# Editing a nanobody against Stage V sporulation protein G

The target was Stage V sporulation protein G from Bacillota.

Target sequence: MKQAPDPTLTSQRETLPMQVDVKIHSLHASGPVLADASVNLNGCFAIRGVKVVEGSNGPFVSMPSYKGRDGYKDICFPCTKEFHQQFHQAVLDAYQQTLAQIPQRQQEGQSQDAPPAPEMKM

Starting nanobody, numbered sequentially along the chain: QVQLQESGGGLVQAGGSLRLSCTTSGFYDDIYRLSWFRQAPGEEREFVGRIEVLYNVTRYADSVKGRFTISRDNAKNTFYLQMNSLKTEDTAVYYCAAEVYGELEPYWGQGTQVTVSS

Backbone model:
């Protein structure tokens, strides 16, 4: 029948807006690691071991990694530019929002999360 | 085919400077991370520094922090490692490695020798 499939990227049902939900588990007062976070994608995929790290141009997002033969490699990562921007921004926004709530959170005792899960090796 | 190539190595006296280049002909616009590593004979390859390209953020190993700087020139599809205040301990083969969108493994250059004499 008419089913002229639209094979282009405008097969529109296939665009990749993903819901990125971030939870900041802890904040660090000093050191290169500023925060520990987890990320949930579309409510159905969880990533632990995401970190906010101090960089030369401000904080940035570090993915969980393992030590390979040629140094550390990310275990998982955004593999398109658009999603990389979205992911990075979502984590940094959550971090900034958590920083902005510190006086409020201290009054409410909301920062009760346990220490981070197993530390990643370098 | 050579997909990533370092250049600019050579012999330099301690206290001197040298600039390495890392150039690609095929995937420059898709590189999201460029790292420099070095390896001296008989030693493990060690991290020197990297640039997170999307955010223009650099990080360095403690041993080179303050002396080495990573930069780029988009018109030439080239990344640079500026090495100042060189020490004999910096003698090594230097490699760049590029992580590229859509690829599971990084591309590695073949290396360029840097020798720092006292």
């Amino acid at each position: 029948m008419k089913q002229a499939p639209d094979p282009t990227l405008t097969s529109q049902r296939e665009t990749l807006p993903m819901q990125v939900d971030v939870k900041i588990h802890s904040l660090h007062a000093s050191g290169p690691v500023l925060a520990d976070a987890s990320v949930n994608l579309n409510g159905c995929f969880a990533i632990r071991g995401v970190k906010v790290v101090e960089g030369s141009n401000g904080p940035f997002v570090s993915m969980p990694s393992y030590k390979g033969r040629d140094g550390y490699k990310d275990i998982c990562f955004p593999c398109t530019k658009e999603f990389h921007q979205q992911f990075h921004q979502a984590v940094l926004d959550a971090y900034q929002q958590t920083l902005a709530q510190i006086p409020q959170r201290q009054q409410e005792g909301q920062s009760q999360d346990a220490p981070p899960a197993p530390e990643m090796k370098m | 085919q050579v997909q990533l190539q370092e250049s600019g190595g050579g012999l330099v006296q301690a206290g001197g400077s040298l600039r390495l280049s890392c150039t690609t002909s095929g995937f420059y616009d898709d590189i999201y991370r460029l790292s420099w590593f070095r390896q001296a004979p008989g030693e493990e390859r060690e991290f020197v520094g990297r640039i997170e390209v999307l955010y223009n953020v650099t990080r360095y190993a403690d041993s080179v922090k303050g002396r080495f700087t990573i930069s780029r020139d988009n018109a030439k599809n080239t990344f640079y490692l500026q090495m100042n205040s060189l020490k004999t301990e910096d003698t090594a083969v230097y490699y760049c490695a590029a992580e590229v969108y859509g690829e599971l493994e990084p591309y590695w250059g073949q290396g360029t020798q840097v020798t720092v004499s006292s």

Every structure and binding outcome here was a computational estimate, and none was measured.

## Tyr32Trp and Leu104Ile

The first variant combined Tyr32Trp in the binder's CDR1 loop with Leu104Ile in CDR3. The tyrosine had rested against target His84, while the leucine had no steady partner.

The pair was predicted to be helpful, and this variant became the parent for further edits. The pose shifted, the tryptophan reached target Phe77 as well as His84, and the isoleucine grazed Phe77. The larger ring probably covered this aromatic patch better, though either edit could have contributed.

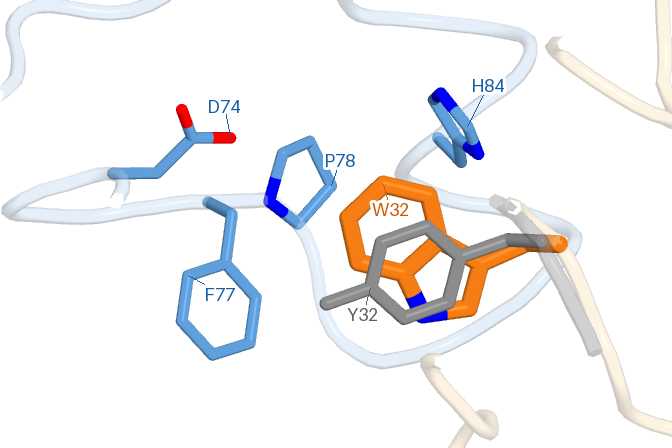
Tyr32Trp beside target Phe77 and His84, with the old side chain gray, the new one orange and target residues blue. These views use one predicted model apiece and draw its polar contacts as dashes; only those that persist from model to model count as bonds in the text.

## Tyr55Leu and Val57Lys

Over in CDR2, Tyr55Leu replaced a ring lying against target His84 and His88, and Val57Lys replaced a contact with target Gly55 and Phe60.

This variant was predicted to be strongly deleterious. The leucine only brushed target His88 and Leu92, while the lysine lay against target Asn57 and hydrogen-bonded to its backbone. That bond apparently could not repay the lost packing.

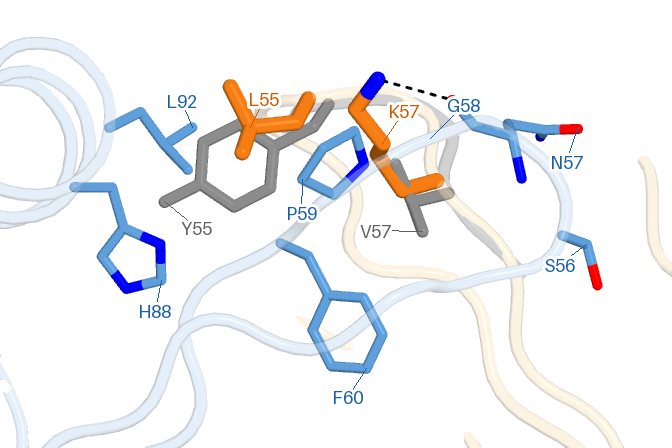
Val57Lys and Tyr55Leu near target Asn57, Phe60, His88 and Leu92.

## Tyr101Arg and Gly102Lys

Tyr101Arg and Gly102Lys put two positive charges into CDR3. The tyrosine had packed against target Cys79, Thr80, Lys81 and His84, hydrogen-bonding to the histidine, and the glycine had shared a backbone hydrogen bond with Cys79.

The edits were predicted to be very harmful, and no reliable pose emerged. Losing the ring and adding like charges near target Lys81 were both plausible causes.

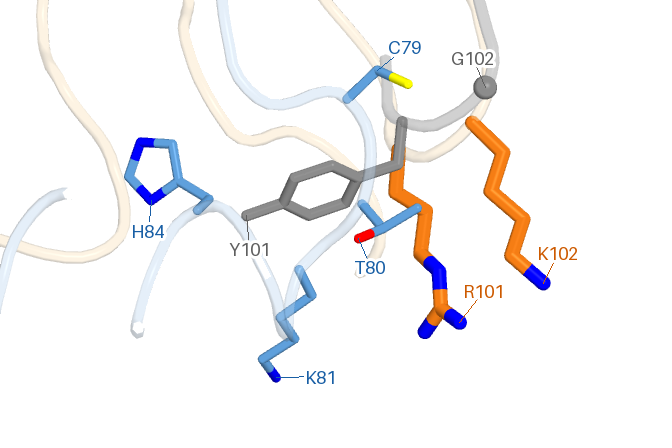
Tyr101Arg and Gly102Lys with target Cys79, Thr80, Lys81 and His84.

## Tyr55Pro and Val57Leu

Back in CDR2, Tyr55Pro removed the ring beside target His84 and His88, while Val57Leu enlarged the side chain on target Gly55 and Phe60.

Together they were predicted to be harmful. Leucine kept valine's contacts, but proline merely skimmed target Phe60, and binder Leu54 came off target His84. The proline therefore looked the likelier cause.

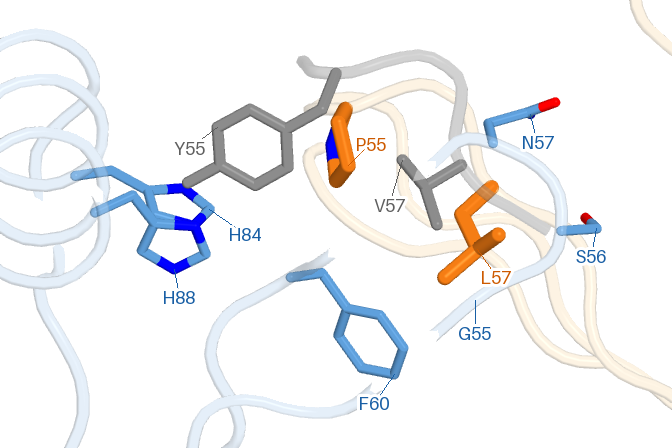
Val57Leu and Tyr55Pro among target Gly55, Phe60, His84 and His88.

## Tyr55Asn, Tyr101His, Gly102Lys and Ile104Leu

Tyr55Asn and Tyr101His replaced both tyrosines touching target His84. With them came Gly102Lys, at the backbone bond to target Cys79, and Ile104Leu, at the edge of target Phe77.

The combination was predicted to be severely deleterious. The asparagine found no steady partner, and the histidine bonded to the backbone of target Thr80 and Lys81 but missed His84. Lysine and leucine kept their predecessors' contacts, which pointed toward lost tyrosine packing as the main cost.

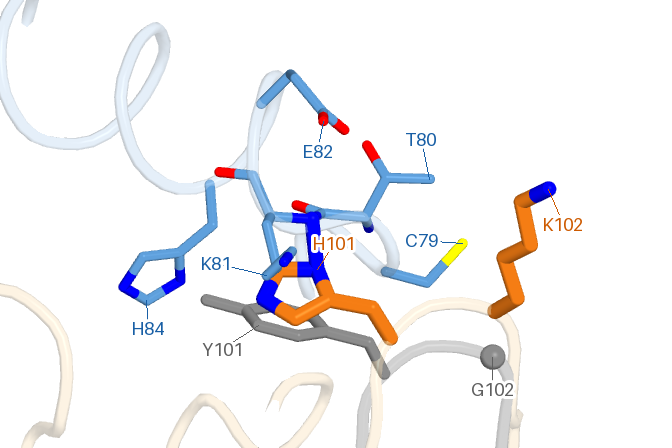
Tyr101His and Gly102Lys beside target Cys79, Thr80, Lys81 and His84.

## Tyr55His and Tyr101Ser

What about editing only those tyrosines? Tyr55His changed the ring on target His84 and His88, and Tyr101Ser removed the one spanning target Cys79, Thr80, Lys81 and His84.

The pair was predicted to be highly harmful, and the binder could not be placed with confidence. Presumably the smaller polar side chains left too much surface uncovered.

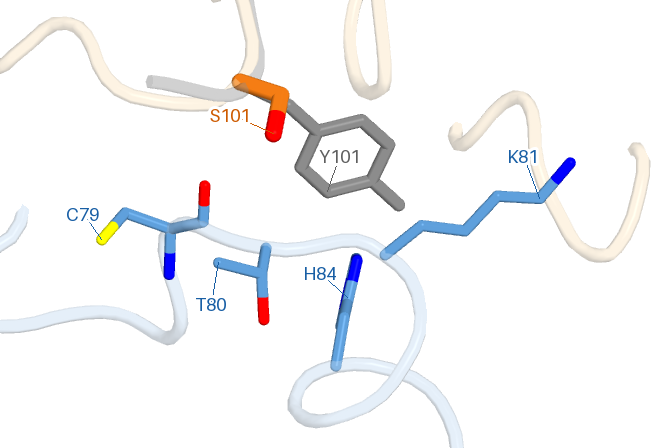
Tyr101Ser, laid onto the parent's pose, near target Cys79, Thr80, Lys81 and His84.

## Gly102Tyr and Pro106Asp

Next came Gly102Tyr and Pro106Asp in CDR3. The glycine had offered only its backbone bond to target Cys79, and the proline had no lasting contact.

This variant was predicted to be beneficial and became the parent. The tyrosine kept the backbone bond and packed against target Thr80, while the aspartate formed a salt bridge with target Lys73. Added surface and complementary charge probably outweighed a lost backbone bond between binder Asn56 and target Asn57.

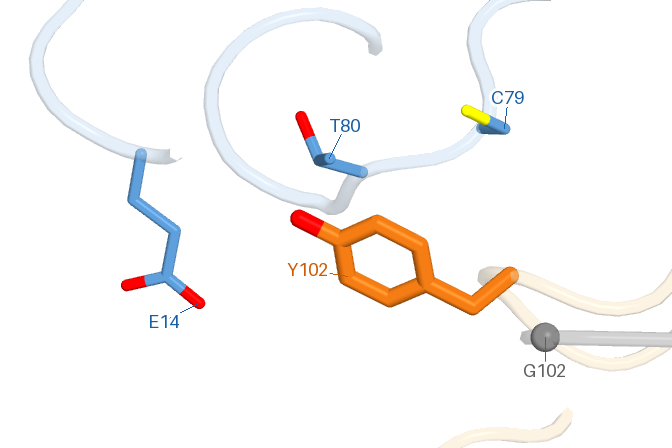
Gly102Tyr with target Glu14, Cys79 and Thr80.

## Leu54Asn, Asn56Asp, Val57Ser and Glu105Asp

Leu54Asn and Val57Ser made two hydrophobic CDR2 positions polar. The leucine had touched target Lys81, His84 and Gln85, and the valine target Gly55 and Phe60. Asn56Asp altered a glancing contact with target Ser56 and Asn57, and Glu105Asp a CDR3 residue without a steady partner.

The set was predicted to be helpful, and all four edits passed into the parent. The serine hydrogen-bonded to the backbone of target Ser56, the asparagine only grazed His84, and the aspartates gained no contacts. But the pose shifted, and binder Tyr55, itself unedited, now bonded to target His88 and the Val61 backbone and packed against Leu92. That new seating may have explained the gain, even though binder Tyr101 lost its bond to target His84.

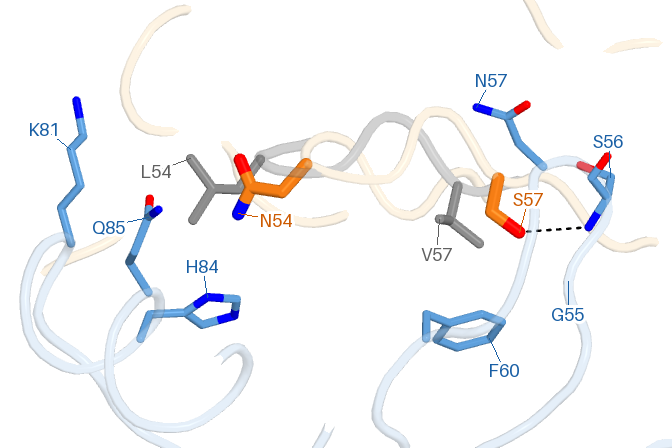
Val57Ser and Leu54Asn near target Ser56, Phe60, Lys81 and His84.

## Thr58Ala and Tyr102Gly

Thr58Ala and Tyr102Gly each trimmed a side chain. The CDR2 threonine had bonded to target Ser56 through both backbone and hydroxyl. The tyrosine, besides meeting target Cys79 and Thr80, had by now gained a hydrogen bond to Glu82.

The trimming was predicted to be deleterious. Only the backbone bonds survived at these positions, suggesting that one or both side chains had added useful grip.

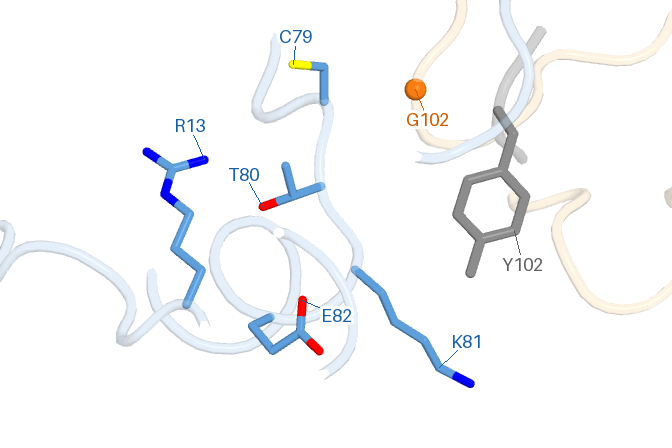
Tyr102Gly beside target Cys79, Thr80 and Glu82.

## Tyr102Leu and Asp106Leu

Tyr102Leu replaced the ring that met target Thr80 and Glu82, and Asp106Leu the acid paired with target Lys73.

The two leucines were predicted to be very harmful. The backbone bond to target Cys79 stayed, but those side-chain contacts vanished, and binder Tyr55 lost target Val61 and Leu92. Both sites seemed to need polar groups that leucine could not supply.

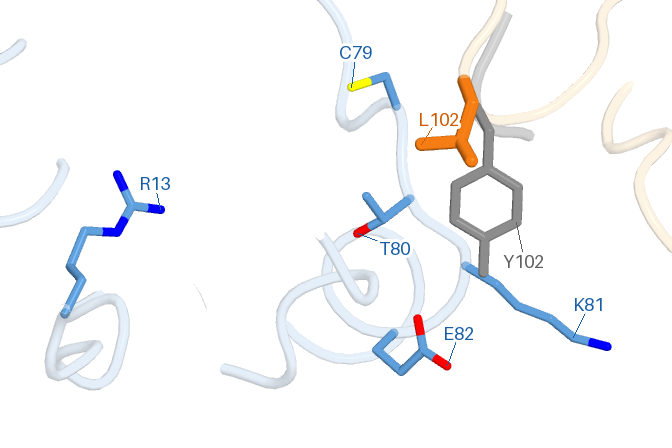
Tyr102Leu near target Cys79, Thr80 and Glu82.

## Asp56Leu and Ser57His

Asp56Leu changed a residue lightly touching target Ser56 and Asn57, while Ser57His changed one bonded to the target's Ser56 backbone.

This variant was predicted to be harmful. The leucine made a backbone bond to target Ser56, and the histidine settled on target Gly55 and Phe60. However, binder Tyr55 lost its bonds to target Asn57, Val61 and His88, so the added bulk may have unseated it.

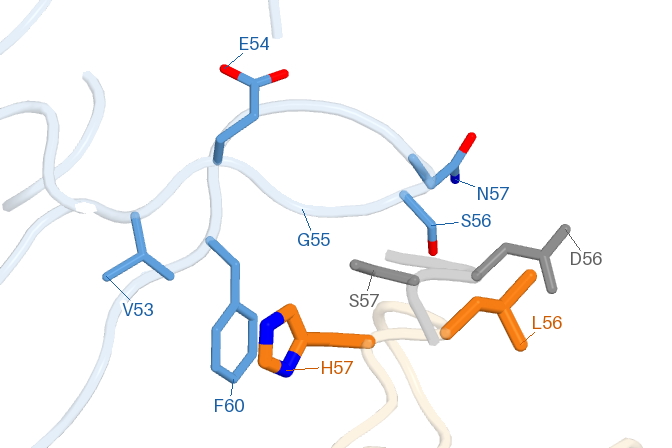
Ser57His and Asp56Leu with target Gly55, Ser56, Asn57 and Phe60.

## Glu52Asp and Thr58Asn

Still in CDR2, Glu52Asp shortened a side chain lying on target Phe60, and Thr58Asn replaced the threonine bonded to target Ser56.

These modest chemical changes were predicted to be strongly deleterious. The aspartate no longer reached the target, the asparagine kept only the backbone bond, and binder Trp32 and Tyr55 each lost a contact. Side-chain length and geometry probably mattered more here than polarity alone.

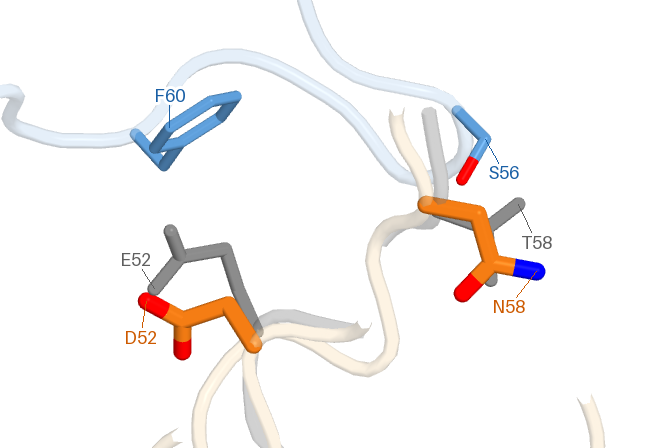
Thr58Asn and Glu52Asp beside target Ser56 and Phe60.

## Trp32Tyr and Thr58His

Trp32Tyr restored the original residue where tryptophan had covered target Phe77 and His84, and Thr58His removed the hydroxyl bonded to target Ser56.

The edits were predicted to be deleterious. The tyrosine scarcely reached either aromatic partner, the histidine retained just the backbone bond, and binder Tyr55 lost target Val61. Either edit could have accounted for the decline.

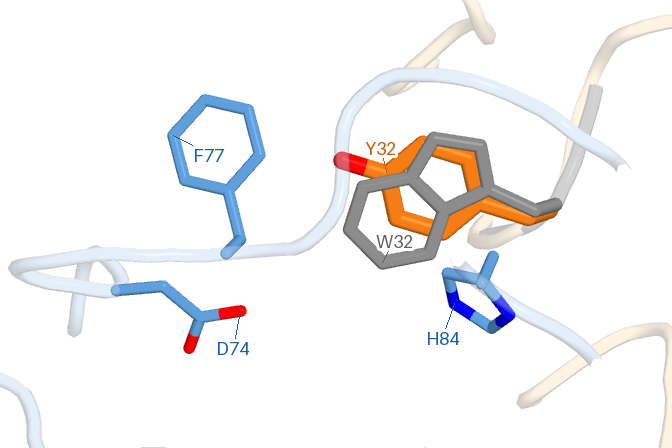
Trp32Tyr with target Asp74, Phe77 and His84.

## Trp32Phe and Asp106Gln

Trp32Phe put a smaller ring where tryptophan had met target Phe77 and His84, while Asp106Gln neutralized the partner of target Lys73.

This pairing was predicted to be harmful. Phenylalanine kept both packing contacts, but glutamine only brushed the lysine, and binder Tyr55 again lost target Val61. The missing salt bridge was a likely contributor, although ring size could not be excluded.

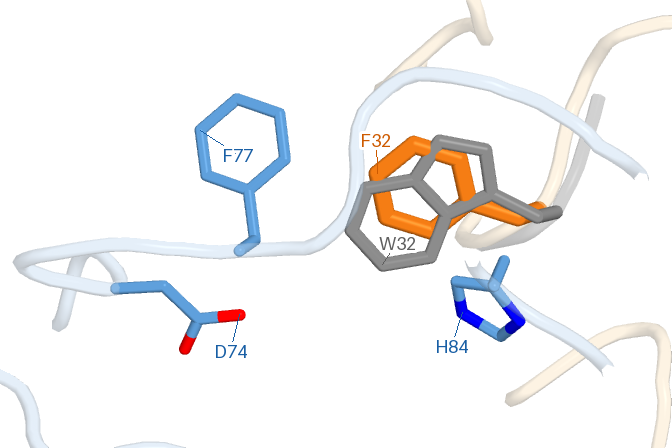
Trp32Phe beside target Asp74, Phe77 and His84.

## Asn54Leu, Tyr55Phe, Ser57Val and Tyr102Gly

Tyr55Phe removed the hydroxyl bonded to target Val61 and His88. Three reversions accompanied it: Asn54Leu at a light contact with target His84, Ser57Val at the bond to target Ser56, and Tyr102Gly at the contacts with target Thr80 and Glu82.

The result was predicted to be deleterious. Leucine and valine regained their original packing, phenylalanine lay against target His84 and His88, and glycine kept only its backbone bond. Hydrophobic contact apparently did not make up for the lost hydrogen bonds and CDR3 ring.

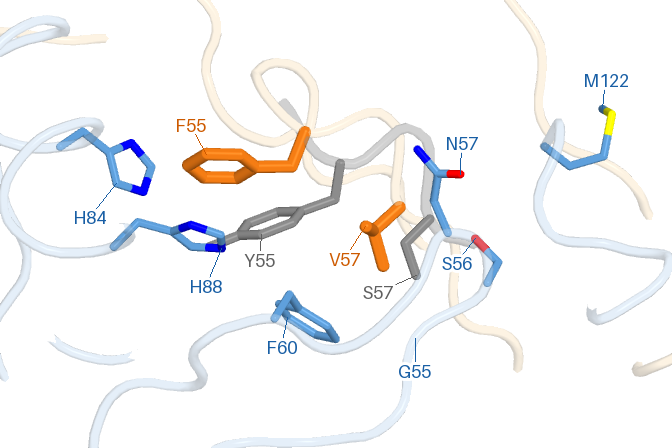
Tyr55Phe and Ser57Val among target Gly55, Phe60, His84 and His88.

## Arg50Tyr, Ser57Asp, Tyr101Phe and Glu103Asp

Arg50Tyr altered a faint contact with target Tyr72, and Glu103Asp faint contacts with target Phe77 and Cys79. Ser57Asp replaced the hydroxyl bonded to target Ser56, while Tyr101Phe edited the ring on target Thr80, Lys81 and His84.

The four were predicted to be severely harmful. No trustworthy pose remained, so contacts could not explain the result or single out an edit.

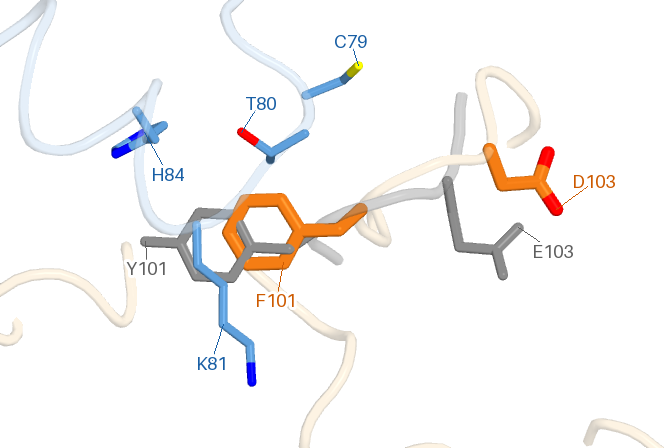
Tyr101Phe and Glu103Asp near target Cys79, Thr80, Lys81 and His84.

## Ser57Gln, Thr58Lys, Tyr101Asp and Tyr102Glu

Ser57Gln and Thr58Lys lengthened two residues bonded to target Ser56. Tyr101Asp and Tyr102Glu substituted acids for the rings around target Thr80.

This variant was predicted to be highly deleterious, and its placement was uncertain. Disturbing both loops at once may have left too little to anchor the binder.

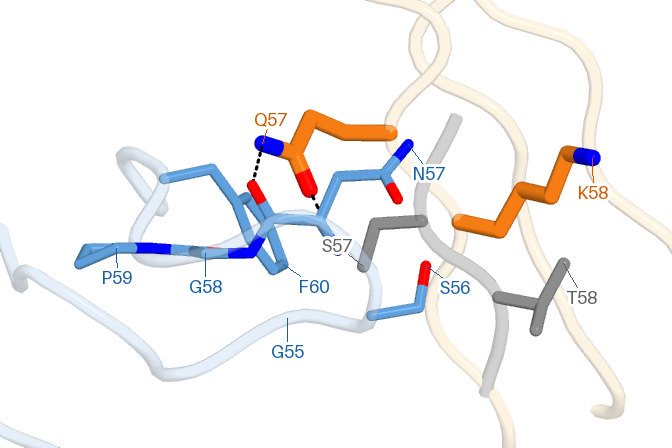
Ser57Gln and Thr58Lys with target Gly55, Ser56, Asn57 and Phe60.

## Thr58Asn and Tyr102Trp

Tyr102Trp enlarged the ring that met target Thr80 and Glu82, and Thr58Asn replaced the hydroxyl bonded to target Ser56.

Together they were predicted to be very harmful. In a shifted pose, tryptophan packed against target Pro5, Cys79 and Thr80 but made no bond to Glu82. The asparagine kept only its backbone bond, and binder Tyr55 left target Leu92. Wider packing seemed a poor exchange for specific hydrogen bonds.

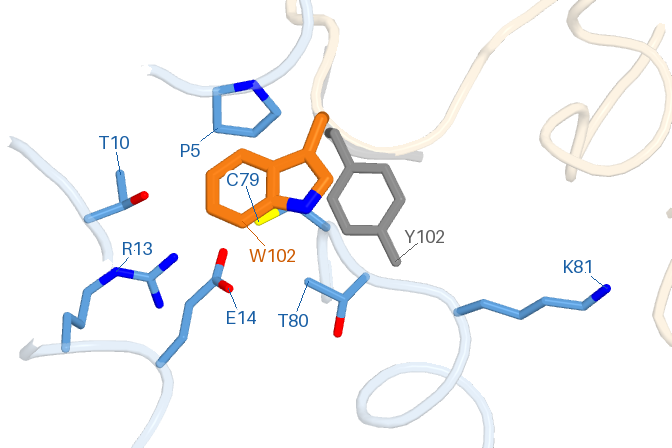
Tyr102Trp beside target Pro5, Cys79 and Thr80.

## Asn54Thr and Asp106Gln

Asn54Thr changed a residue grazing target His84, and Asp106Gln the acid bridged to target Lys73.

The variant was predicted to be harmful. Each new residue touched its partner only lightly, and binder Tyr55 traded target Val61 and Leu92 for His84. Lost charge pairing again offered a plausible reason, though no variant isolated it.

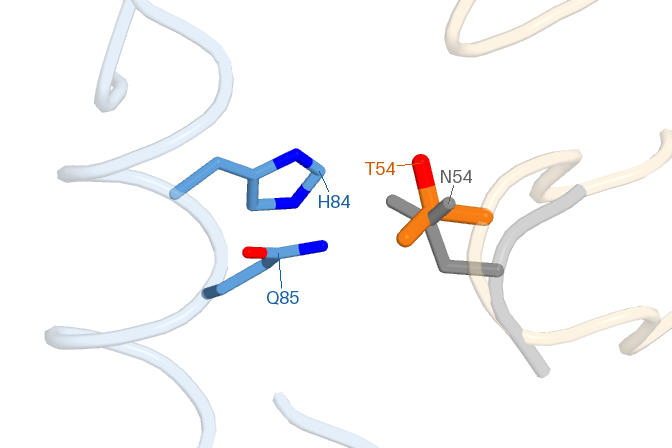
Asn54Thr with target His84 and Gln85.

## The best design and what the predictions favored

The best design carried Tyr32Trp, Leu54Asn, Asn56Asp, Val57Ser, Gly102Tyr, Leu104Ile, Glu105Asp and Pro106Asp. It was predicted to bind far better than the starting nanobody, with a confidently modelled interface.

Final sequence: QVQLQESGGGLVQAGGSLRLSCTTSGFYDDIWRLSWFRQAPGEEREFVGRIEVNYDSTRYADSVKGRFTISRDNAKNTFYLQMNSLKTEDTAVYYCAAEVYYEIDDYWGQGTQVTVSS

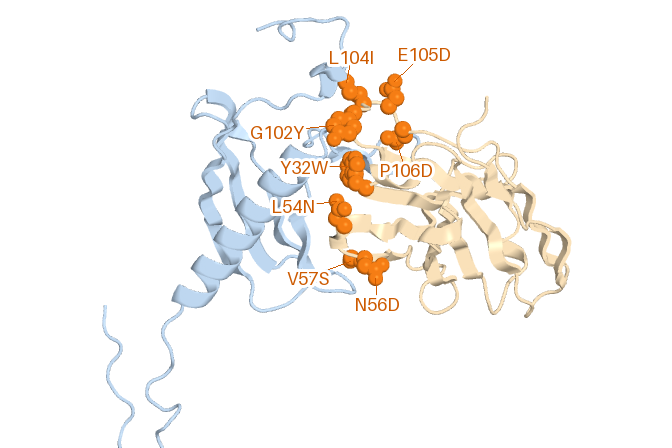
The final complex, with the target pale blue, the binder pale orange and side chains that differ from the start as orange spheres.

So what did this target want? Because edits always came in groups, preferences at single positions remained inferences. The predictions favored aromatic binder residues: Trp32 on target Phe77 and His84, Tyr101 on target Thr80, Lys81 and His84, and two tyrosines that used both ring and hydroxyl. Of these, Tyr55 packed against target Phe60, His88 and Leu92 while bonding to Val61 and His88, and Tyr102 joined target Cys79, Thr80 and Glu82.

Around these rings, the predictions favored small hydroxyl residues, binder Ser57 and Thr58, beside target Ser56, and the reach of binder Glu52 toward target Phe60. Opposite charges completed the interface, with binder Asp106, Arg33 and Arg45 meeting target Lys73, Asp74 and Asp70, respectively, although those two arginines were never edited.

The predictions argued against replacing binder Tyr55, Thr58 or Tyr101, neutralizing Asp106, or adding CDR2 bulk at the expense of Tyr55's hydrogen bonds.